# Design review: a minibinder against a ParB/Sulfiredoxin domain-containing protein

The target is a ParB/Sulfiredoxin domain-containing protein, or possibly one domain of it.

Target sequence: MTVYFTYSEGEINIVSRKKENHESCKSTSILSTKPTLVAIELLKAHEEVDKIYHEKLKKIIESDRVLKKPVVADINTYIILDGHHRVSVLRSLGCRFVPVVLVDYNSPYIIVESWRNMKIDKETVLSRALNGKMFPPKTTKHMIQINGKLKHISFIQKAVNVPLDALK

Starting minibinder, 68 residues: QKKREITPEELEKYKKLADKLYKEGKLSGYDDVEVFVSFLKKNFEGADELIREVYKKVLGFDYDFENN

Computed backbone of the complex, before any changes:
């Protein structure tokens, strides 16, 4: 089964498709990527955070008094795909929940690249998270293919503006 | 906090800074971009096109000014 993503009317649509070897090819099913509140202790990092950057982001989030955008994590492992610093900040503020868009990291339309021009694959990302041998900050760049175009995965982070008090 | 109009010199300064940070791997991903963009929005009027350029360059999609 192949899953791919389309975007229309401000919604990301998850489309599943069976292999064409059968005479009937089931048409698409559309799934919402609405954020879910996830207990913060379930999220697993694969990158270290930059302390200076953490502090700068913390001041912004405290001033906002809301978390504007959800993070992205794998539905199977709860490994963070995007938002390590946001999670770090929320934890430091005593938040117990994080708004998360859960995606299937096994999808061929989610692609890992590197900000550091190095070769990284998903197996290494998963291994680093599970073994606790995290990458340095700002190493992985997760991309998503939507409507045939490759975008940074933060594209699916629809604004939620969740009050920080609601996350405690 | 009060904003003021960004001068052409400041605009060029921050364009160069964004380019430098990007080349050094310090403008990598949404959180980095949001820190940079939040600074511009808090302090200046007239930086919209720079914000759009940074978003597009780093993340590959347009900044949504309507939803901030």
């Amino acid at each position: 089964m192949t899953v791919y993503f389309t975007y229309s009317e401000g919604e990301i649509n998850i489309v599943s498709r069976k292999k064409e070897n059968h005479e009937s090819c089931k048409s698409t099913s559309i799934l919402s990527t609405k954020p879910t509140l996830v207990a913060i202790e379930l999220l697993k990092a694969h990158e270290e955070v930059d302390k200076i950057y953490h502090e700068k982001l913390k001041k912004i989030i405290e001033s906002d008094r809301v978390l504007k955008k959800p993070v992205v994590a794998d539905i199977n492992t709860y490994i963070i795909l995007d938002g390590h610093h946001r999670v770090s900040v929320l934890r430091s503020l005593g938040c117990r929940f994080v708004p998360v868009v859960l995606v299937d990291y096994n999808s061929p339309y989610i692609i890992v690249e590197s900000w550091r021009n190095m070769k990284i694959d998903k197996e290494t990302v998963l291994s680093r998270a599970l073994n606790g041998k995290m990458f340095p900050p700002k190493t992985t760049k997760h991309m998503i293919q939507i409507n045939g175009k490759l975008k940074h995965i933060s594209f699916i982070q629809k604004a939620v503006n969740v009050p920080l008090d609601a996350l405690k | 906090q009060k904003k003021r109009e960004i001068t052409p010199e400041e605009l060029e300064k921050y364009k160069k800074l964004a380019d430098k940070l990007y080349k050094e791997g310090k403008l990598s991903g949404y959180d980095d971009v949001e820190v940079f963009v939040s600074f511009l929005k808090k302090n200046f009027e007239g930086a919209d096109e720079l914000i759009r350029e940074v978003y597009k360059k780093v993340l590959g999609f347009d900044y949504d000014f309507e939803n901030n």

The target's site includes helical residues such as Tyr53, Leu57, Ile60, Asp64, Arg86 and Phe155, the strand residues Lys151 and His152, and loops bearing Lys69, Trp115 and Lys138. The binder meets it with helix 2, the end of helix 3 and the adjoining loops.

All structures and binding outcomes here are computed, not measured. Each trial mutates the reference, meaning the best binder so far.

## Trial 1: Ser28 and Tyr30

According to the prediction, Ser28 to Thr with Tyr30 to Trp makes the binder better at holding the target. Loop position 28 still lies against the target's Trp115 and Lys138, and position 30, in helix 2, against its Lys69, Arg86 and Ser154. The broader indole or the added methyl may cover these partners better, but their effects cannot be separated. Both mutations are carried forward.

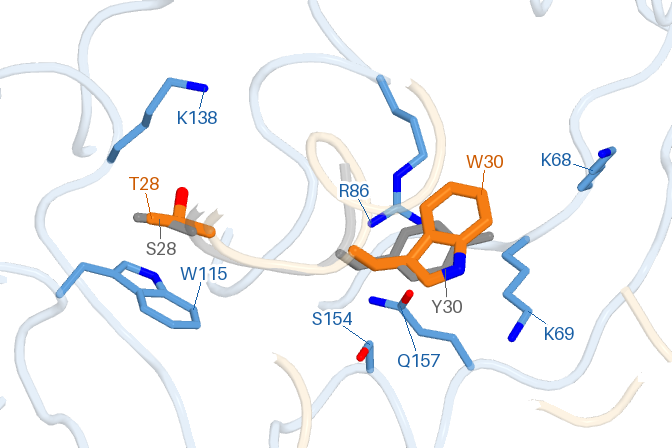
Ser28 to Thr and Tyr30 to Trp, old side chains gray and new ones orange, with target residues including Lys69, Arg86 and Trp115 in blue. Dashes in these pictures mark polar contacts in a single prediction; the description keeps to bonds found in a majority of the models.

## Trial 2: Lys26 and Lys42

With the reference as the baseline, Lys26 to Leu with Lys42 to Arg raises predicted affinity. Loop position 26 keeps its backbone hydrogen bond to target Tyr53. In helix 2, Lys42 only grazes target Ser63, whereas arginine hydrogen-bonds to it and forms a salt bridge with target Asp64. Arginine's longer reach plausibly helps, though the leucine may contribute too. Both join the reference.

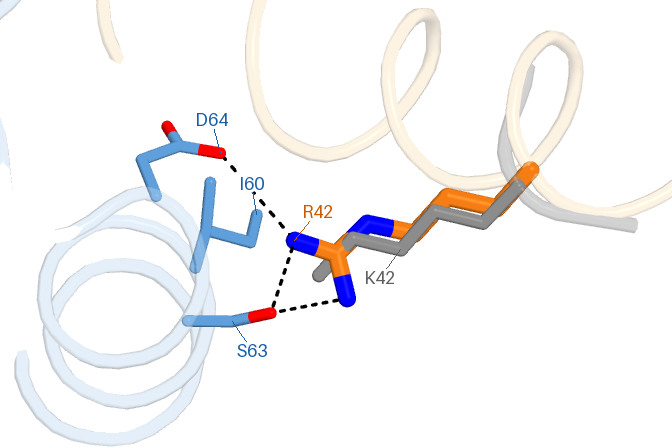
Lys42 to Arg beside target Ile60, Ser63 and Asp64.

## Trial 3: Trp30 and Asn68

The variant with Trp30 to Tyr and Asn68 to Gln is predicted to bind far worse than the reference. Position 30 keeps its partners, and the terminal residue brushes target Lys69 either way. A preference for the larger ring would agree with trial 1, although neither trial isolates it. The reference stands.

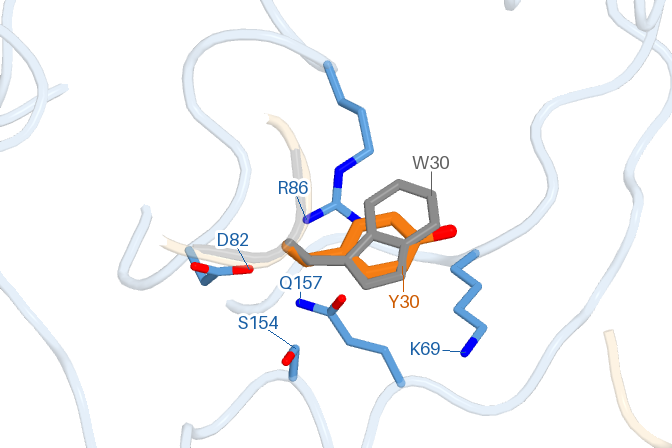
Trp30 to Tyr among target Lys69, Arg86 and Ser154.

## Trial 4: Glu34 and Leu59

The binder with Glu34 to Met and Leu59 to Gln underperforms the reference by a wide predicted margin. It has no reliable placement on the target. In the reference, Glu34 of helix 2 pairs with target Lys68, despite lying near the like-charged target Asp64, and Leu59 of helix 3 rests on target His152. Losing the salt bridge or the nonpolar contact could be responsible. Neither mutation is kept.

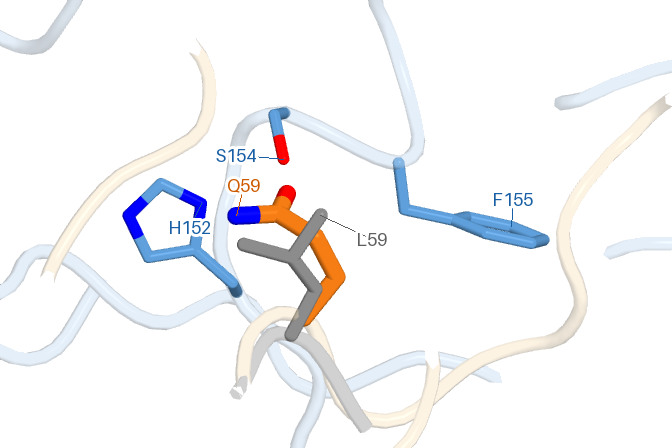
Leu59 to Gln, overlaid on the reference pose, with target His152, Ser154 and Phe155.

## Trial 5: Asp32 and Arg42

For Asp32 to Pro with Arg42 to Ser, the forecast is much weaker binding. The bound arrangement is uncertain, but the mutations remove the charges that pair with target Lys138 and Asp64, respectively. Proline, lacking a backbone NH, may also disturb helix 2. Both are dropped.

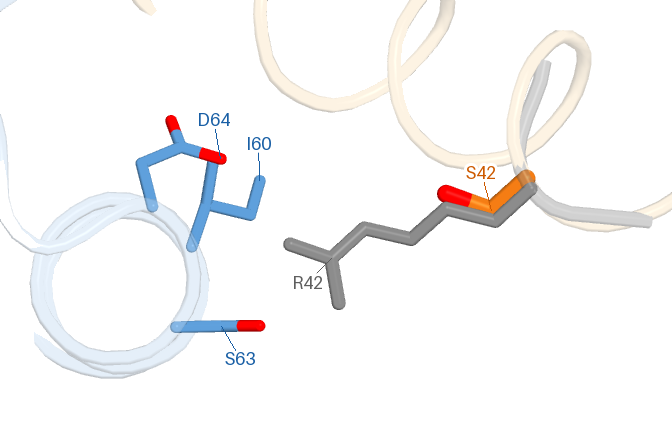
Arg42 to Ser, overlaid on the reference pose, with target Ile60, Ser63 and Asp64.

## Trial 6: Gly25 and Asp32

The complex bearing Gly25 to Gln and Asp32 to Trp is expected to be far looser than the reference complex. No dependable binding mode emerges. Tryptophan adds bulk where Asp32 meets target Tyr53 and cannot replace its salt bridge to target Lys138. The binder's Gly25 only skims that lysine, but its flexibility might matter to the loop. The reference is unchanged.

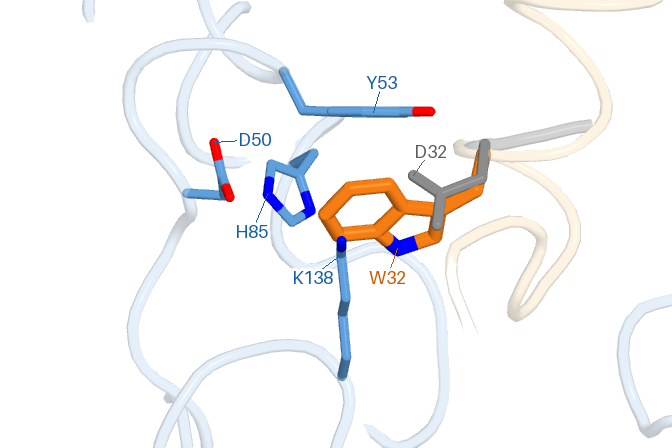
Asp32 to Trp with target Asp50, Tyr53, His85 and Lys138.

## Trial 7: Asp31 and Phe61

According to the prediction, Asp31 to Thr with Phe61 to Tyr makes the binder much worse at holding the target. Asp31 in helix 2 nestles against target Leu57, His85 and Arg86, forming a salt bridge with the arginine. Threonine loses that bridge and touches target Tyr53 and His85, while binder Glu34 loses its own salt bridge. Tyr61 gains a hydrogen bond to target Ser154, so an added bond does not guarantee a better design. Neither is retained.

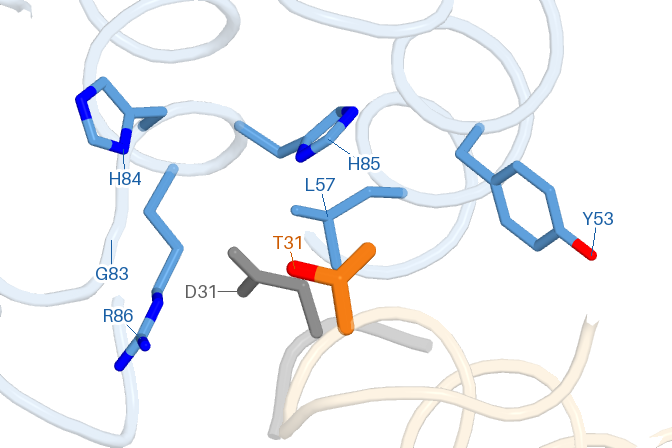
Asp31 to Thr near target Tyr53, Leu57, His85 and Arg86.

## Trial 8: Glu12

Glu12 to Lys keeps predicted affinity at about the reference baseline. Neither side chain at this helix 1 position makes lasting contact with the target, which probably explains why reversing the charge is tolerated. Glu12 stays.

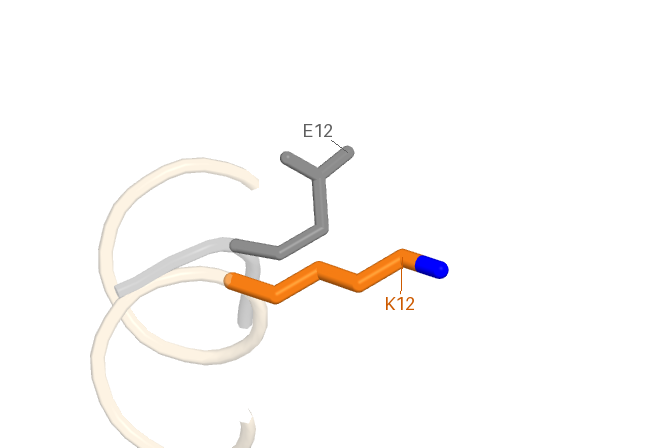
Glu12 to Lys, with no target residue near enough to draw.

## Trial 9: Phe61

The Phe61 to His variant is predicted to bind far worse than the reference. Phenylalanine reaches from its loop to target Lys151, Ser154 and Phe155, whereas the variant cannot be placed with confidence. The patch appears to prefer a nonpolar ring to the smaller, more polar imidazole. Phe61 is retained.

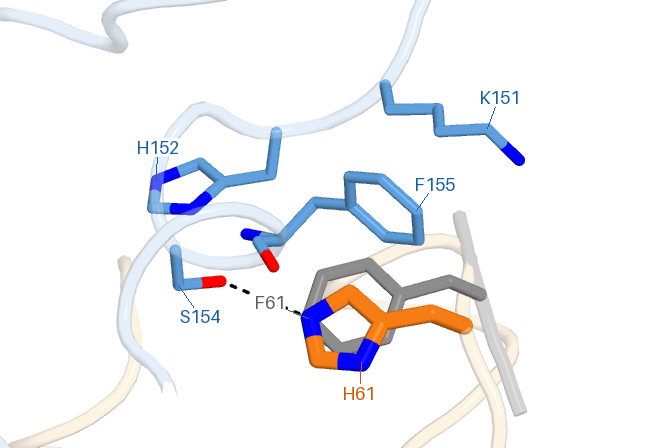
Phe61 to His beside target Lys151, His152, Ser154 and Phe155.

## Trial 10: Gly60

The binder with Gly60 to Ser is predicted to outbind the reference. Glycine in this loop just reaches target Lys151, while serine also brushes target Met143, Leu150 and His152. These contacts are too light to settle the cause, which could be better surface coverage or a less mobile loop. Ser60 is carried forward.

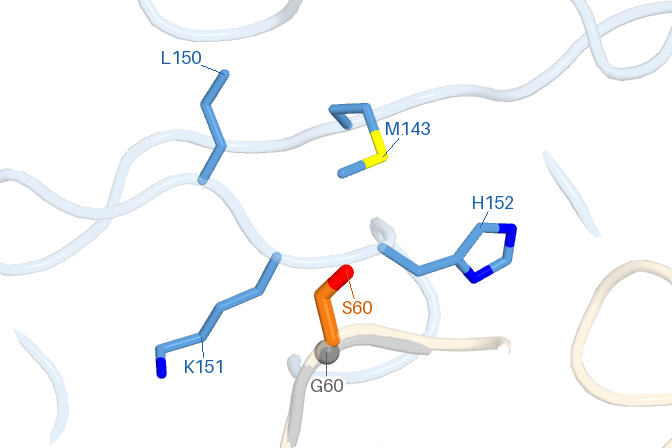
Gly60 to Ser near target Met143, Leu150, Lys151 and His152.

## Trial 11: Leu59

For Leu59 to Met, the computed result is much weaker binding. Both residues lie against target His152 and share a backbone hydrogen bond with it. Elsewhere, binder Trp30 leaves target Ser154, while binder Asp31 gains hydrogen bonds to the target backbone. These mixed changes do not explain the drop, though leucine's branched shape may matter. Leu59 stays.

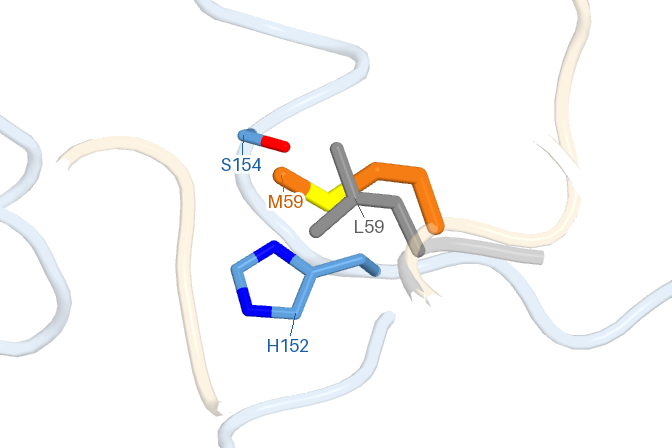
Leu59 to Met beside target His152 and Ser154.

## Trial 12: Arg42 and Asn67

The complex bearing Arg42 to Phe and Asn67 to Arg is modelled as far looser than the reference complex. Its geometry is unresolved. In the current reference, Arg42 leans on target Ile60, hydrogen-bonds to its backbone and pairs with target Asp64. Phenylalanine can supply neither polar interaction. Asn67 scarcely meets target Ala159, but a new charge there could also contribute. Both are discarded.

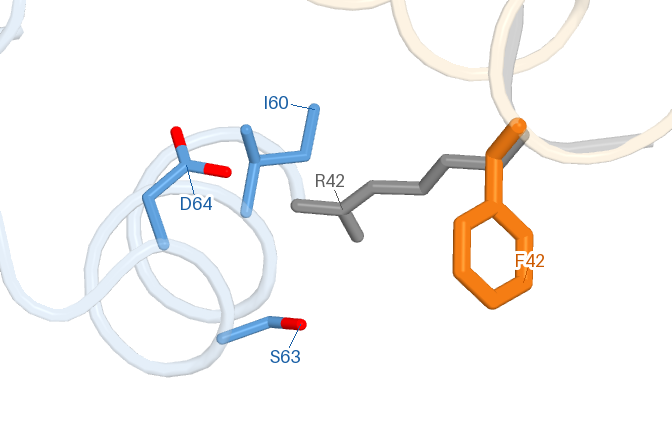
Arg42 to Phe, overlaid on the reference pose, with target Ile60, Ser63 and Asp64.

## Trial 13: Glu24

According to the prediction, Glu24 to Pro makes the binder much worse at holding the target. Glu24 has no persistent target partner, while proline meets target Arg116. However, binder Thr28 and Val35 lose target Lys138 and Leu57, respectively, and binder Arg42 loses its hydrogen bond. Proline may distort the end of helix 1 and shift the binding face. It is not kept.

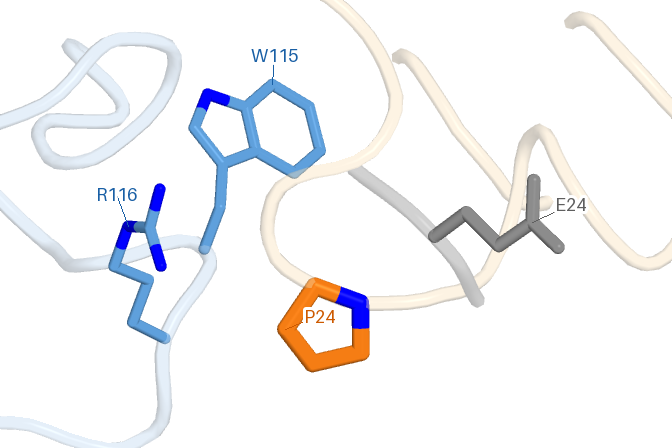
Glu24 to Pro near target Trp115 and Arg116, with the reference overlaid on the new pose.

## Trial 14: Trp30 and Val35

Relative to the reference, Trp30 to Arg with Val35 to Gln sharply lowers predicted affinity. Arg30 hydrogen-bonds to the backbone of target Ser154 and Gln157 but brings positive charge close to target Lys69. In helix 2, Gln35 keeps target Ile60 but trades valine's packing against target Lys56 and Leu57 for a hydrogen bond to target Tyr53. The new polar contacts seem not to repay the repulsion and lost packing. The reference stands.

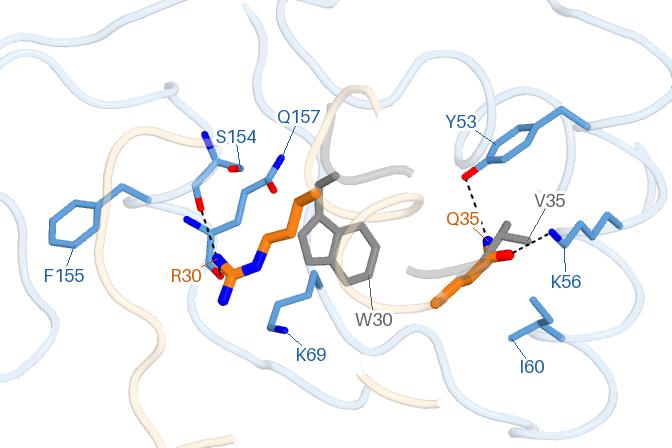
Trp30 to Arg and Val35 to Gln with target Tyr53, Ile60, Lys69, Ser154 and Gln157.

## Trial 15: Leu21

The Leu21 to Ile variant is predicted to bind about as well as the reference. Leucine's faint contact from helix 1 to target Tyr53 disappears, apparently at little cost. Leu21 remains.

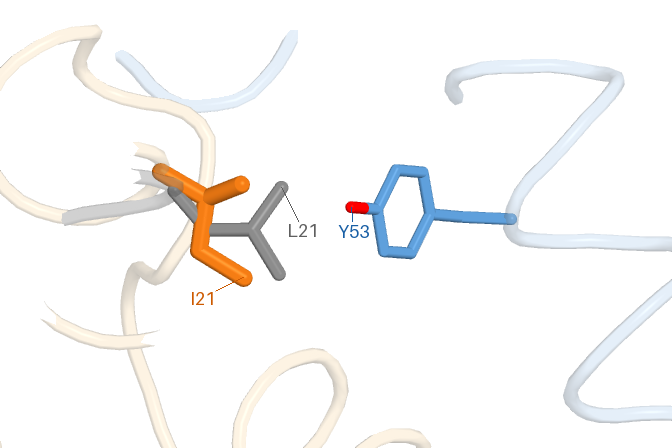
Leu21 to Ile near target Tyr53.

## Trial 16: Asp31 and Val35

The binder with Asp31 to His and Val35 to Arg falls far below the reference in predicted binding. No trustworthy pose is found. Histidine removes the negative charge facing target Arg86, and arginine puts a long, charged side chain where valine fits against target Leu57 and Ile60. Either could be damaging, and neither is kept.

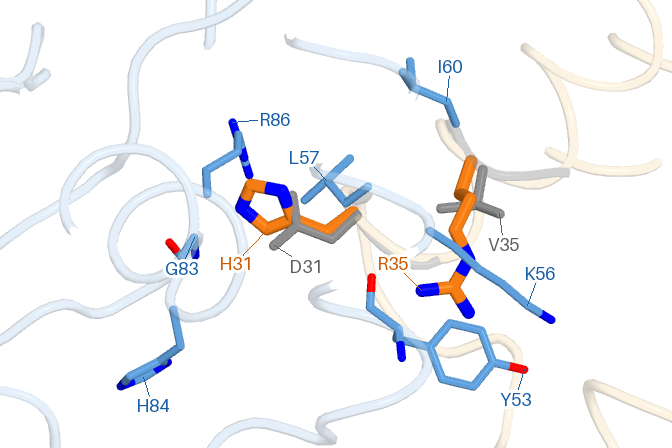
Asp31 to His and Val35 to Arg, overlaid on the reference pose, with target Leu57, Ile60 and Arg86.

## Trial 17: Asp32

For Asp32 to His, the prediction is weaker binding. Histidine still touches target Tyr53 and Lys138, but the salt bridge is gone, and binder Thr28 and Val58 lose target Lys138 and Trp115, respectively. This single mutation suggests that the negative charge matters, consistent with trials 5 and 6. Asp32 stays.

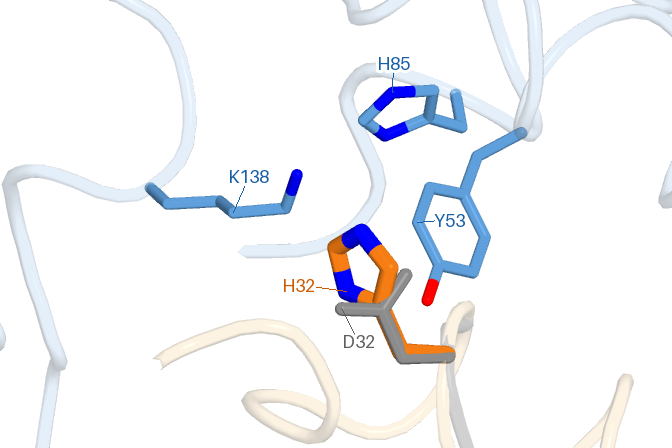
Asp32 to His with target Tyr53, His85 and Lys138.

## The resulting design

The best design comes from trial 10 and is predicted to bind far better than the start, with a confidently modelled interface. It carries Lys26 to Leu, Ser28 to Thr, Tyr30 to Trp, Lys42 to Arg and Gly60 to Ser.

Final sequence: QKKREITPEELEKYKKLADKLYKEGLLTGWDDVEVFVSFLKRNFEGADELIREVYKKVLSFDYDFENN

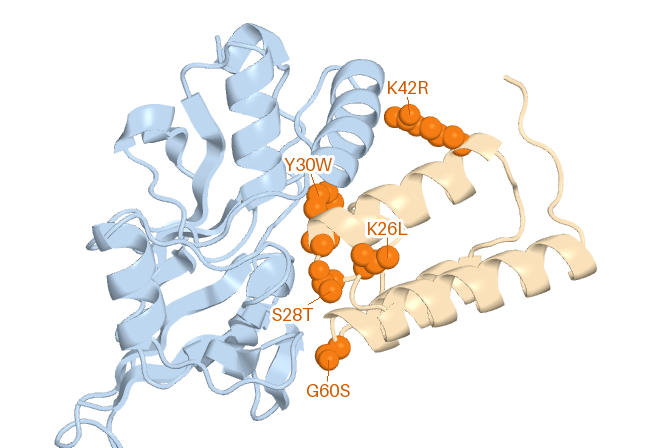
The final complex, target pale blue and binder pale orange, with side chains that differ from the start as orange spheres.

## What this target wants from a binder

Along helix 2, the predictions favor complementary charges: binder Asp31, Asp32 and Arg42 opposite target Arg86, Lys138 and Asp64, respectively. They also favor a broad aromatic ring at position 30, against target Lys69 and Arg86, and a compact nonpolar residue at 35, against target Leu57 and Ile60. Except for Asp32, these preferences rest on paired mutations, as does the case for binder Leu26 and Thr28.

Around target Lys151, His152 and Phe155, single mutations support leucine at binder position 59, serine at 60 and phenylalanine at 61. Even methionine at 59 fares poorly.

The predictions argue against removing the salt bridges, exchanging nonpolar packing for polar side chains, and placing proline in the binder's helices near the interface.